Improving a minibinder against a Chloroflexota peroxiredoxin

A phenylalanine on a helix, with a proline and a valine on either side, is the landmark of this site on a peroxiredoxin from Chloroflexota. The binder facing it has 65 residues and two helices. Every structure and outcome here comes from computation, so read each as a plausible estimate rather than a measurement.

Target sequence: MPLQVGNRIPEFSFFDSNHKERNSKEFIGTKTLFAFFPGAFTDVCTDELCQIDNMMNRFNDSGVKVVGISSDSPFVLNAWATQNGISYDLISDYNLDCIDAFGVSFTGLAGLSNYRSSNRAVFVADQDGILVYSWMGEHPGIIPDYDSILNHI

Starting binder: SMGYTREQLERILANLRAAEASLQAKIADMEENGEAESEPKAWNLANLMLSHVQKARREVEEALQ

Backbone model:
């Protein structure tokens, strides 16, 4: 079950795509959008990341920090971000701990039986780390409507 | 070492090796079943994912040396 509106974001430490160790406590004090995606180097995830990147000025003007999260290693995420000019933070959840804590695990991406990754999901936490938006796609092929999300948060 | 402990790099390497093995097994299964021809998008996706996992694995192996 994915986390719901009113739940507190879990505490976690992570490495980002620039190989920096960080902690989720940094998201307290700033409204943050968490975009979970199934994997780097897929057409659907690349299209989604380009949508977010095209909207980055609107997120910044609204005071919303954006982070992307997948189970790819920091090394895979770095290569993907560099290749595609991705400007916002990417979090490596290579142990699947964050994905499991948010309740957004998916098995069978692209027919890869027993391959566990993130489903596509979006959460927005307020300045206190409390979720004010929670969405998970029925399957990883469904891209969320980021315009609608930004207008409601 | 980009700020990783040796233990963190070893965990990343283990995860990359597991992903690599899973993708290799899936690709082999698809080849045996003729799915490289009948499911070309899934075939191409699995191979693309494998190539990036292998590249990352080599980088981590070098960092552990």
């Amino acid at each position: 079950m994915p986390l719901q509106v009113g739940n507190r974001i879990p505490e976690f430490s992570f490495f980002d795509s620039n190989h920096k160790e960080r902690n989720s406590k940094e998201f307290i004090g700033t409204k943050t959008l968490f975009a979970f995606f199934p994997g780097a180097f897929t057409d659907v995830c690349t299209d989604e990341l380009c949508q977010i990147d095209n909207m980055m000025n609107r997120f910044n003007d609204s005071g919303v920090k954006v982070v992307g999260i997948s189970s790819d290693s920091p090394f895979v995420l770095n290569a993907w971000a560099t290749q595609n000019g991705i400007s916002y933070d990417l979090i490596s959840d290579y142990n699947l701990d964050c994905i499991d804590a948010f309740g957004v695990s998916f098995t069978g991406l692209a027919g890869l039986s027993n391959y566990r990754s993130s489903n596509r999901a979006v959460f927005v936490a307020d300045q206190d780390g409390i979720l004010v938006y929670s969405w998970m796609g029925e399957h990883p092929g469904i891209i969320p409507d980021y315009d609608s999300i930004l207008n409601h948060i | 070492s980009m700020g990783y402990t040796r233990e963190q790099l070893e965990r990343i390497l283990a995860n990359l090796r597991a992903a690599e093995a899973s993708l290799q097994a899936k690709i082999a299964d698809m080849e045996e079943n003729g799915e490289a021809e009948s499911e070309p998008k899934a075939w191409n996706l699995a191979n693309l994912m494998l190539s990036h996992v292998q590249k990352a694995r080599r980088e981590v192996e070098e960092a552990l040396q």

At the start, binder Y4, L9, I12, A56 and V60 gather around that phenylalanine, target F75. Further along the helices, binder L23, K26, L45, L48, M49 and H52 meet a second patch, formed by target F41, T42 and the loop around L112. Each candidate is made from the parent, the best design so far, and compared with it.

1. The first candidate combines Y4N, in the binder's opening loop, with I12A in helix 1, and is predicted to diminish binding. In the parent, both positions lie against target P74 and F75, and Y4 also hydrogen-bonds to target H19. The smaller side chains probably leave this surface poorly covered, though the candidate has no reliable pose to inspect.

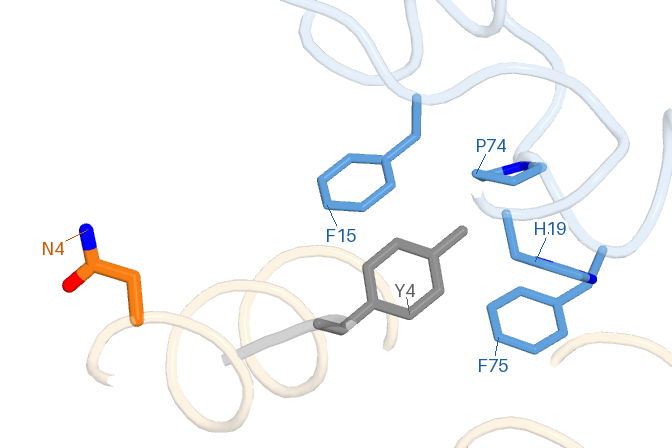
Y4N overlaid on the parent's pose, with the old side chain gray, the new one orange, and target F15, H19, P74 and F75 blue. Dashes in these pictures mark polar contacts in a single prediction; some don't hold up in repeat predictions, and the text doesn't count them.

2. With I12D in helix 1 and L48F in helix 2, computed binding goes down. Binder I12 nestles among target P74, F75 and Y94, while L48 rests on target F41. The new complex is uncertain, but burying a charge among nonpolar rings is usually costly, and the larger phenylalanine might also fit badly.

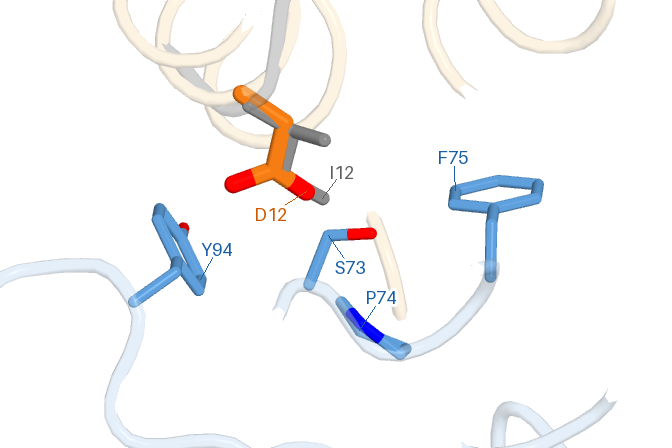
I12D overlaid on the parent's pose beside target S73, P74, F75 and Y94.

3. E59Q, in helix 2, is predicted to be harmless, with no clear benefit. Glutamine settles against target F75, which the glutamate only grazes, and binder K26 gains contact with target G111. Binder A56 loses its contact with F75, however, so the shifts may cancel. The starting design remains the parent.

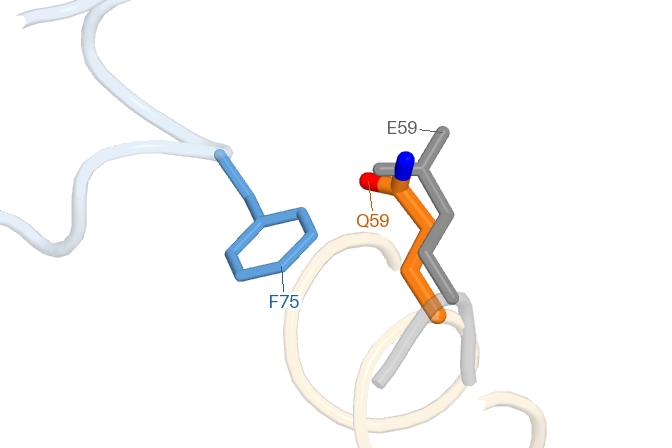
E59Q next to target F75.

4. Pairing L9I in helix 1 with A46D in helix 2 puts this candidate behind in the prediction. Binder L9 touches target F75, whereas A46 has no regular partner. Isoleucine branches closer to the backbone and may meet the ring less well, or the new charge may be unwelcome. No dependable pose is available to distinguish these ideas.

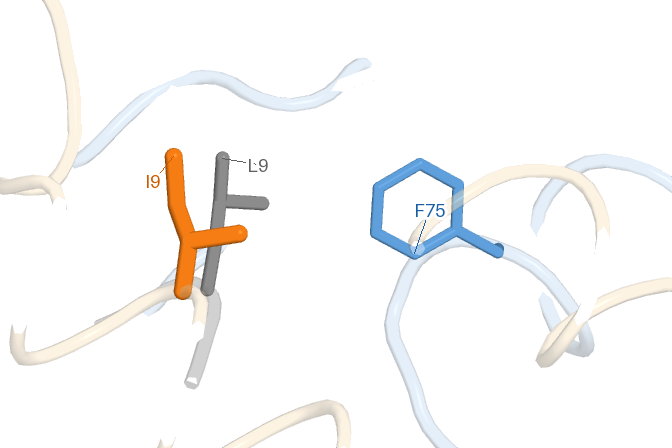
L9I overlaid on the parent's pose near target F75.

5. L45H and H52P, both in helix 2, are together predicted to boost binding. Binder L45 lies against target T42 and A110; histidine keeps T42 and trades A110 for D43, to which it hydrogen-bonds. Proline gives up the contact of H52 with target F41, while binder R11 gains a hydrogen bond to target N95. The new polar contacts may help, or proline may bend the helix usefully. Both changes pass into the new parent.

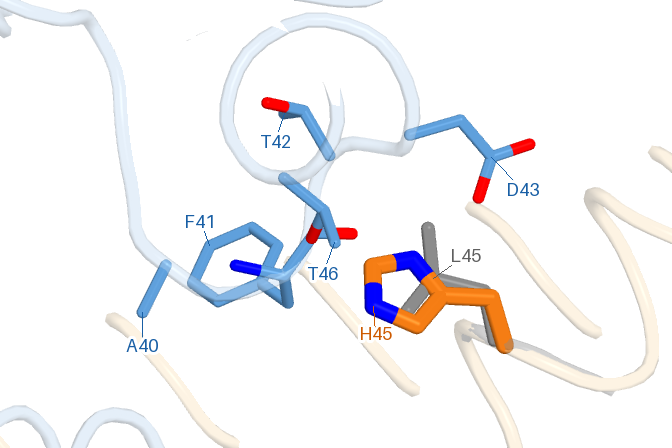
L45H with target F41, T42 and D43, the old binder overlaid on the new pose.

6. Computed binding drops sharply with L23G in helix 1 and A56N in helix 2. In the current parent, L23 has no lasting target contact and A56 just brushes target F75, so lost contacts explain little. Glycine and asparagine both favor helices less than the residues they replace, which could unsettle the fold.

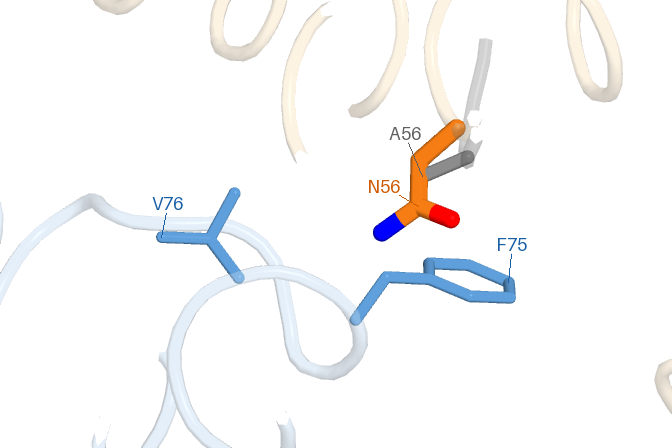
A56N beside target F75 and V76.

7. Q8M, alone in helix 1, is predicted to be very harmful. The glutamine rests against target F15, and with methionine the binder cannot be placed reliably. The side chains are similar in size, which suggests that the polar amide matters here.

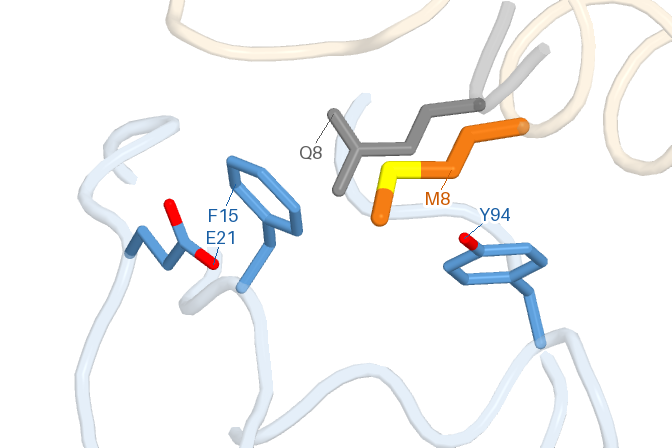
Q8M with target F15, E21 and Y94.

8. R11D and L16A, both in helix 1, leave computed binding about level. Binder R11 hydrogen-bonds to target N95, whereas aspartate leans on target Y94, and alanine loses the contact of L16 with target S73. New contacts from binder V53 to target F41 and from binder A56 to target V76 may compensate. Neither change is kept.

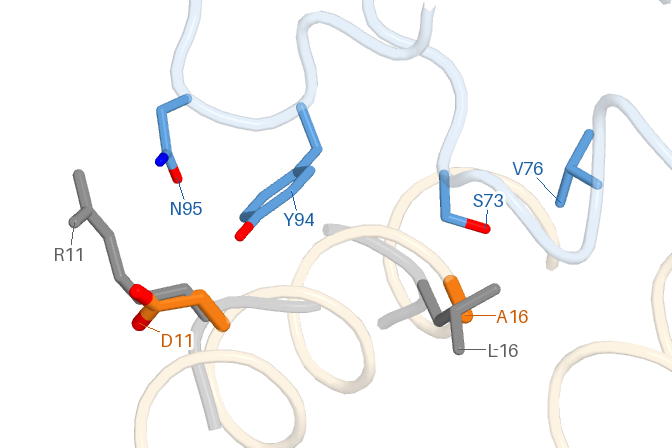
R11D and L16A with target S73, V76, Y94 and N95.

9. The candidate carrying W43Y and A63L, both in helix 2, comes out far ahead in the prediction. Binder position 43 has no consistent target contact with either ring. At 63, leucine reaches target F75, which alanine does not. Fuller nonpolar cover of that ring is a likely explanation, although neither change is tested alone. This candidate becomes the parent.

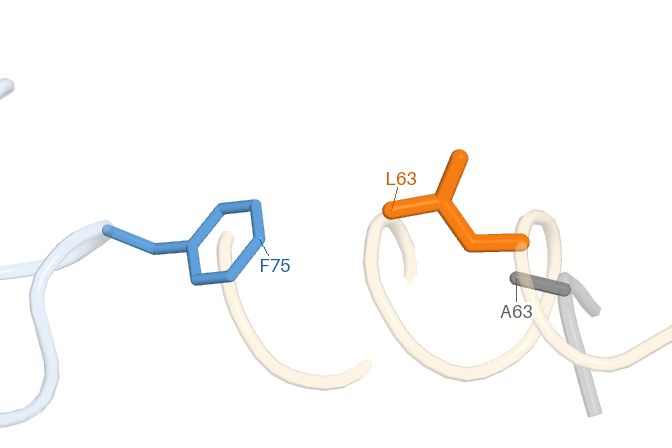
A63L next to target F75.

10. Y4R in the opening loop and M49W in helix 2 are predicted to diminish binding greatly. Binder Y4 sits among target F15, H19, P74 and F75, and M49 now lies on target F41 and T42. No trustworthy pose emerges. Arginine brings charge into a largely aromatic niche, and tryptophan may be too bulky to replace a flexible methionine.

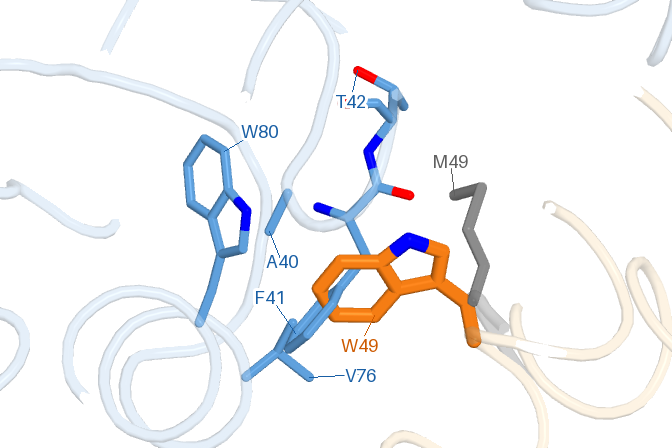
M49W overlaid on the parent's pose near target F41, T42, V76 and W80.

11. Combining Y4P in the loop with I12T in helix 1 sends computed binding far down. The parent residues share target P74 and F75, and the fit of their replacements is unresolved. Proline lacks the reach and hydroxyl of tyrosine, and threonine is smaller and more polar than isoleucine, so either could weaken this cluster.

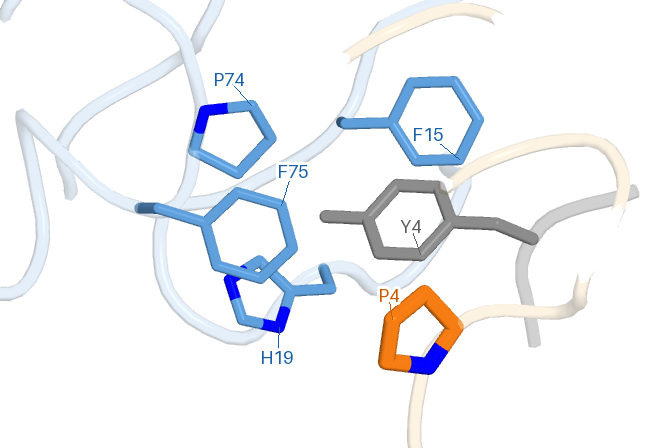
Y4P among target F15, H19, P74 and F75.

12. H45L and P52K, in helix 2, are predicted to do considerable harm. In this parent, H45 touches target T42 and P52 has come to rest on target F41. The candidate has no convincing placement. It removes both residues introduced in candidate 5, which supports the value of that pair without showing which member matters more.

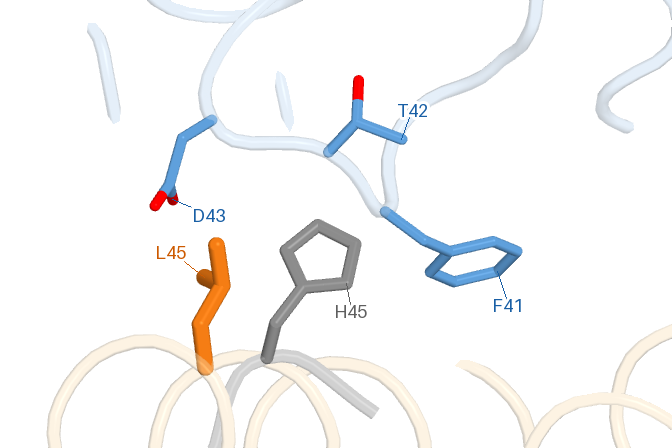
H45L with target F41, T42 and D43.

13. M49S, in helix 2, comes out behind in the prediction. Methionine covers target F41 and T42; serine keeps only F41 and hydrogen-bonds to its backbone. Binder H45 also gains hydrogen bonds to the backbone of those target residues, while binder K26 loses touch with target L112. The added bonds apparently do not repay the lost packing, perhaps because polar groups must shed water to form them.

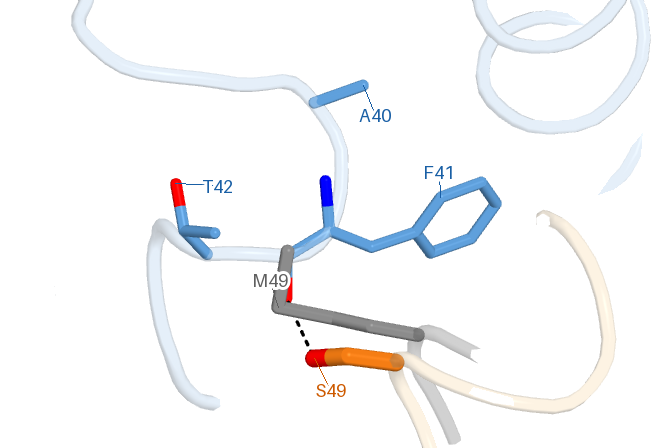
M49S beside target A40, F41 and T42.

14. S22Y in helix 1 and L63E in helix 2 bring a large fall in computed binding. Binder S22 only skims target L112 and Y115, while tyrosine presses against target F41, A110 and L112. Glutamate loses the hold of L63 on target F75. The whole binder shifts: H45 and M49 find new contacts, but K26, P52 and E59 part from target L112, F41 and F75, respectively. The tyrosine may act as a wedge, the charge may be unsuited to F75, or both.

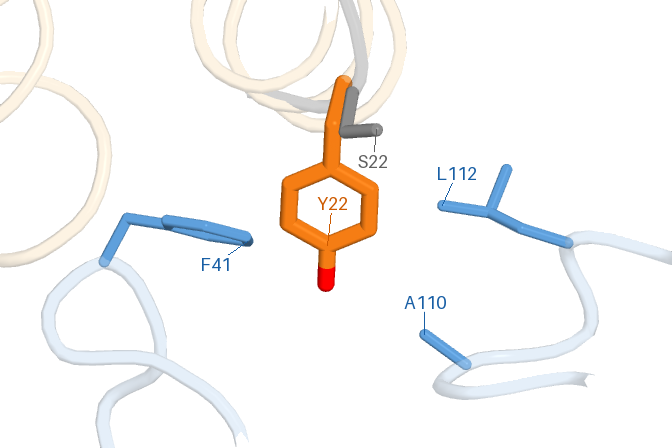
S22Y with target F41, A110 and L112, the old binder overlaid on the new pose.

15. On its own, the loop change Y4F is predicted to diminish binding severely. Phenylalanine retains the ring that lies among target F15, H19, P74 and F75, yet the binder no longer finds a dependable pose. Only the hydroxyl is missing, which points to the tyrosine's hydrogen bond with target H19 as an important anchor.

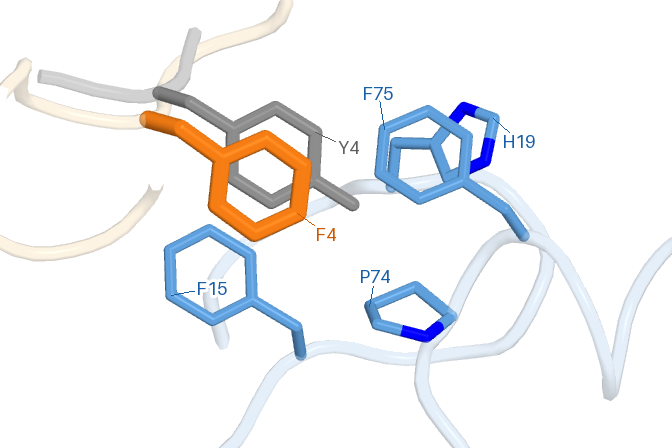
Y4F among target F15, H19, P74 and F75.

16. With M2L and Y4Q, both in the opening loop, the candidate falls far behind in the prediction. Binder M2 shares target H19 and F75 with Y4, and where their replacements would sit is unclear. Glutamine can hydrogen-bond but has no ring, so polarity alone may be insufficient at position 4, although M2L could add to the loss.

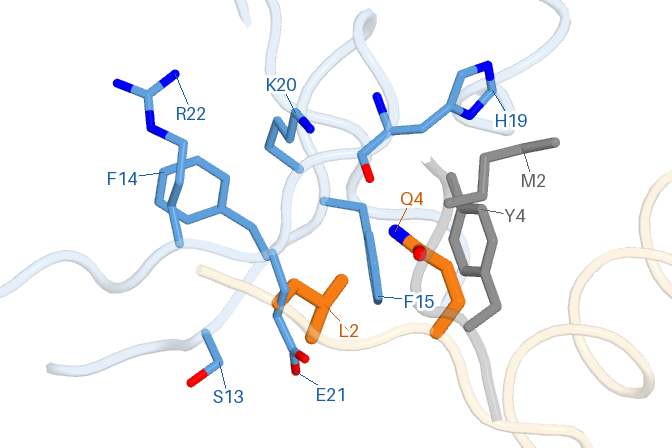
Y4Q and M2L overlaid on the parent's pose near target F15, H19 and E21.

17. Y4F in the loop, now joined by P52A in helix 2, is predicted to be highly harmful. The changes remove the hydroxyl near target H19 and the proline against target F41, leaving no reliable pose. Y4F alone already causes a large predicted loss, so alanine evidently fails to rescue it, and its own effect is unknown.

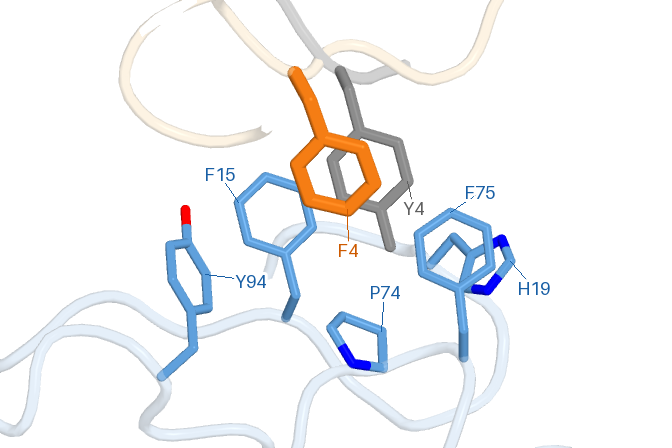
Y4F with target F15, H19, P74, F75 and Y94.

18. A46L, in helix 2, is predicted to boost binding greatly. Alanine makes no lasting target contact, while leucine just reaches target A110 and L112. A nonpolar side chain suits these neighbors, but so light a touch does not fully explain the gain; leucine may also steady the binder's own packing. The change is kept.

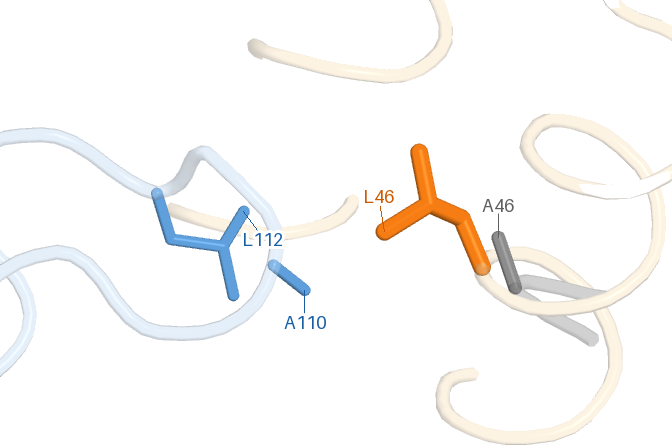
A46L beside target A110 and L112.

Candidate 18 is the best design overall. It carries W43Y, L45H, A46L, H52P and A63L, comes out far ahead of the start in the prediction, and has a confidently modelled interface.

Final binder: SMGYTREQLERILANLRAAEASLQAKIADMEENGEAESEPKAYNHLNLMLSPVQKARREVEELLQ

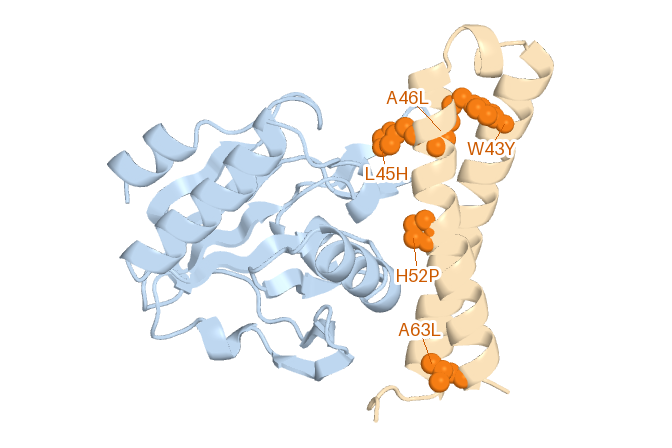
The final complex, with the target pale blue, the binder pale orange, and side chains that differ from the start as orange spheres.

The predictions favor a binder that surrounds target F75 with mostly nonpolar side chains, here M2, Y4, L9, I12, V60 and L63. Tyrosine at binder position 4 is the clearest preference, offering both a ring for packing and a hydrogen bond to target H19. Polar residues border this cluster: in the final model, binder Q8 hydrogen-bonds to target E21, and binder N15 to the backbone of target S71 and Y94. Binder positions 11, 16 and 59 appear more tolerant.

At the second patch, the predictions favor methionine over serine at binder position 49, against target T42, and leucine at 46, near target A110 and L112. They also favor binder H45 and P52 as a pair, facing target T42 and F41. They argue against replacing binder Y4, even with phenylalanine, against methionine at 8, and against trading packing at 49 for hydrogen bonds. With less certainty, because the changes come in pairs, they also discourage small or polar residues at binder position 12, acidic ones at 46 and 63, and glycine at 23 together with asparagine at 56.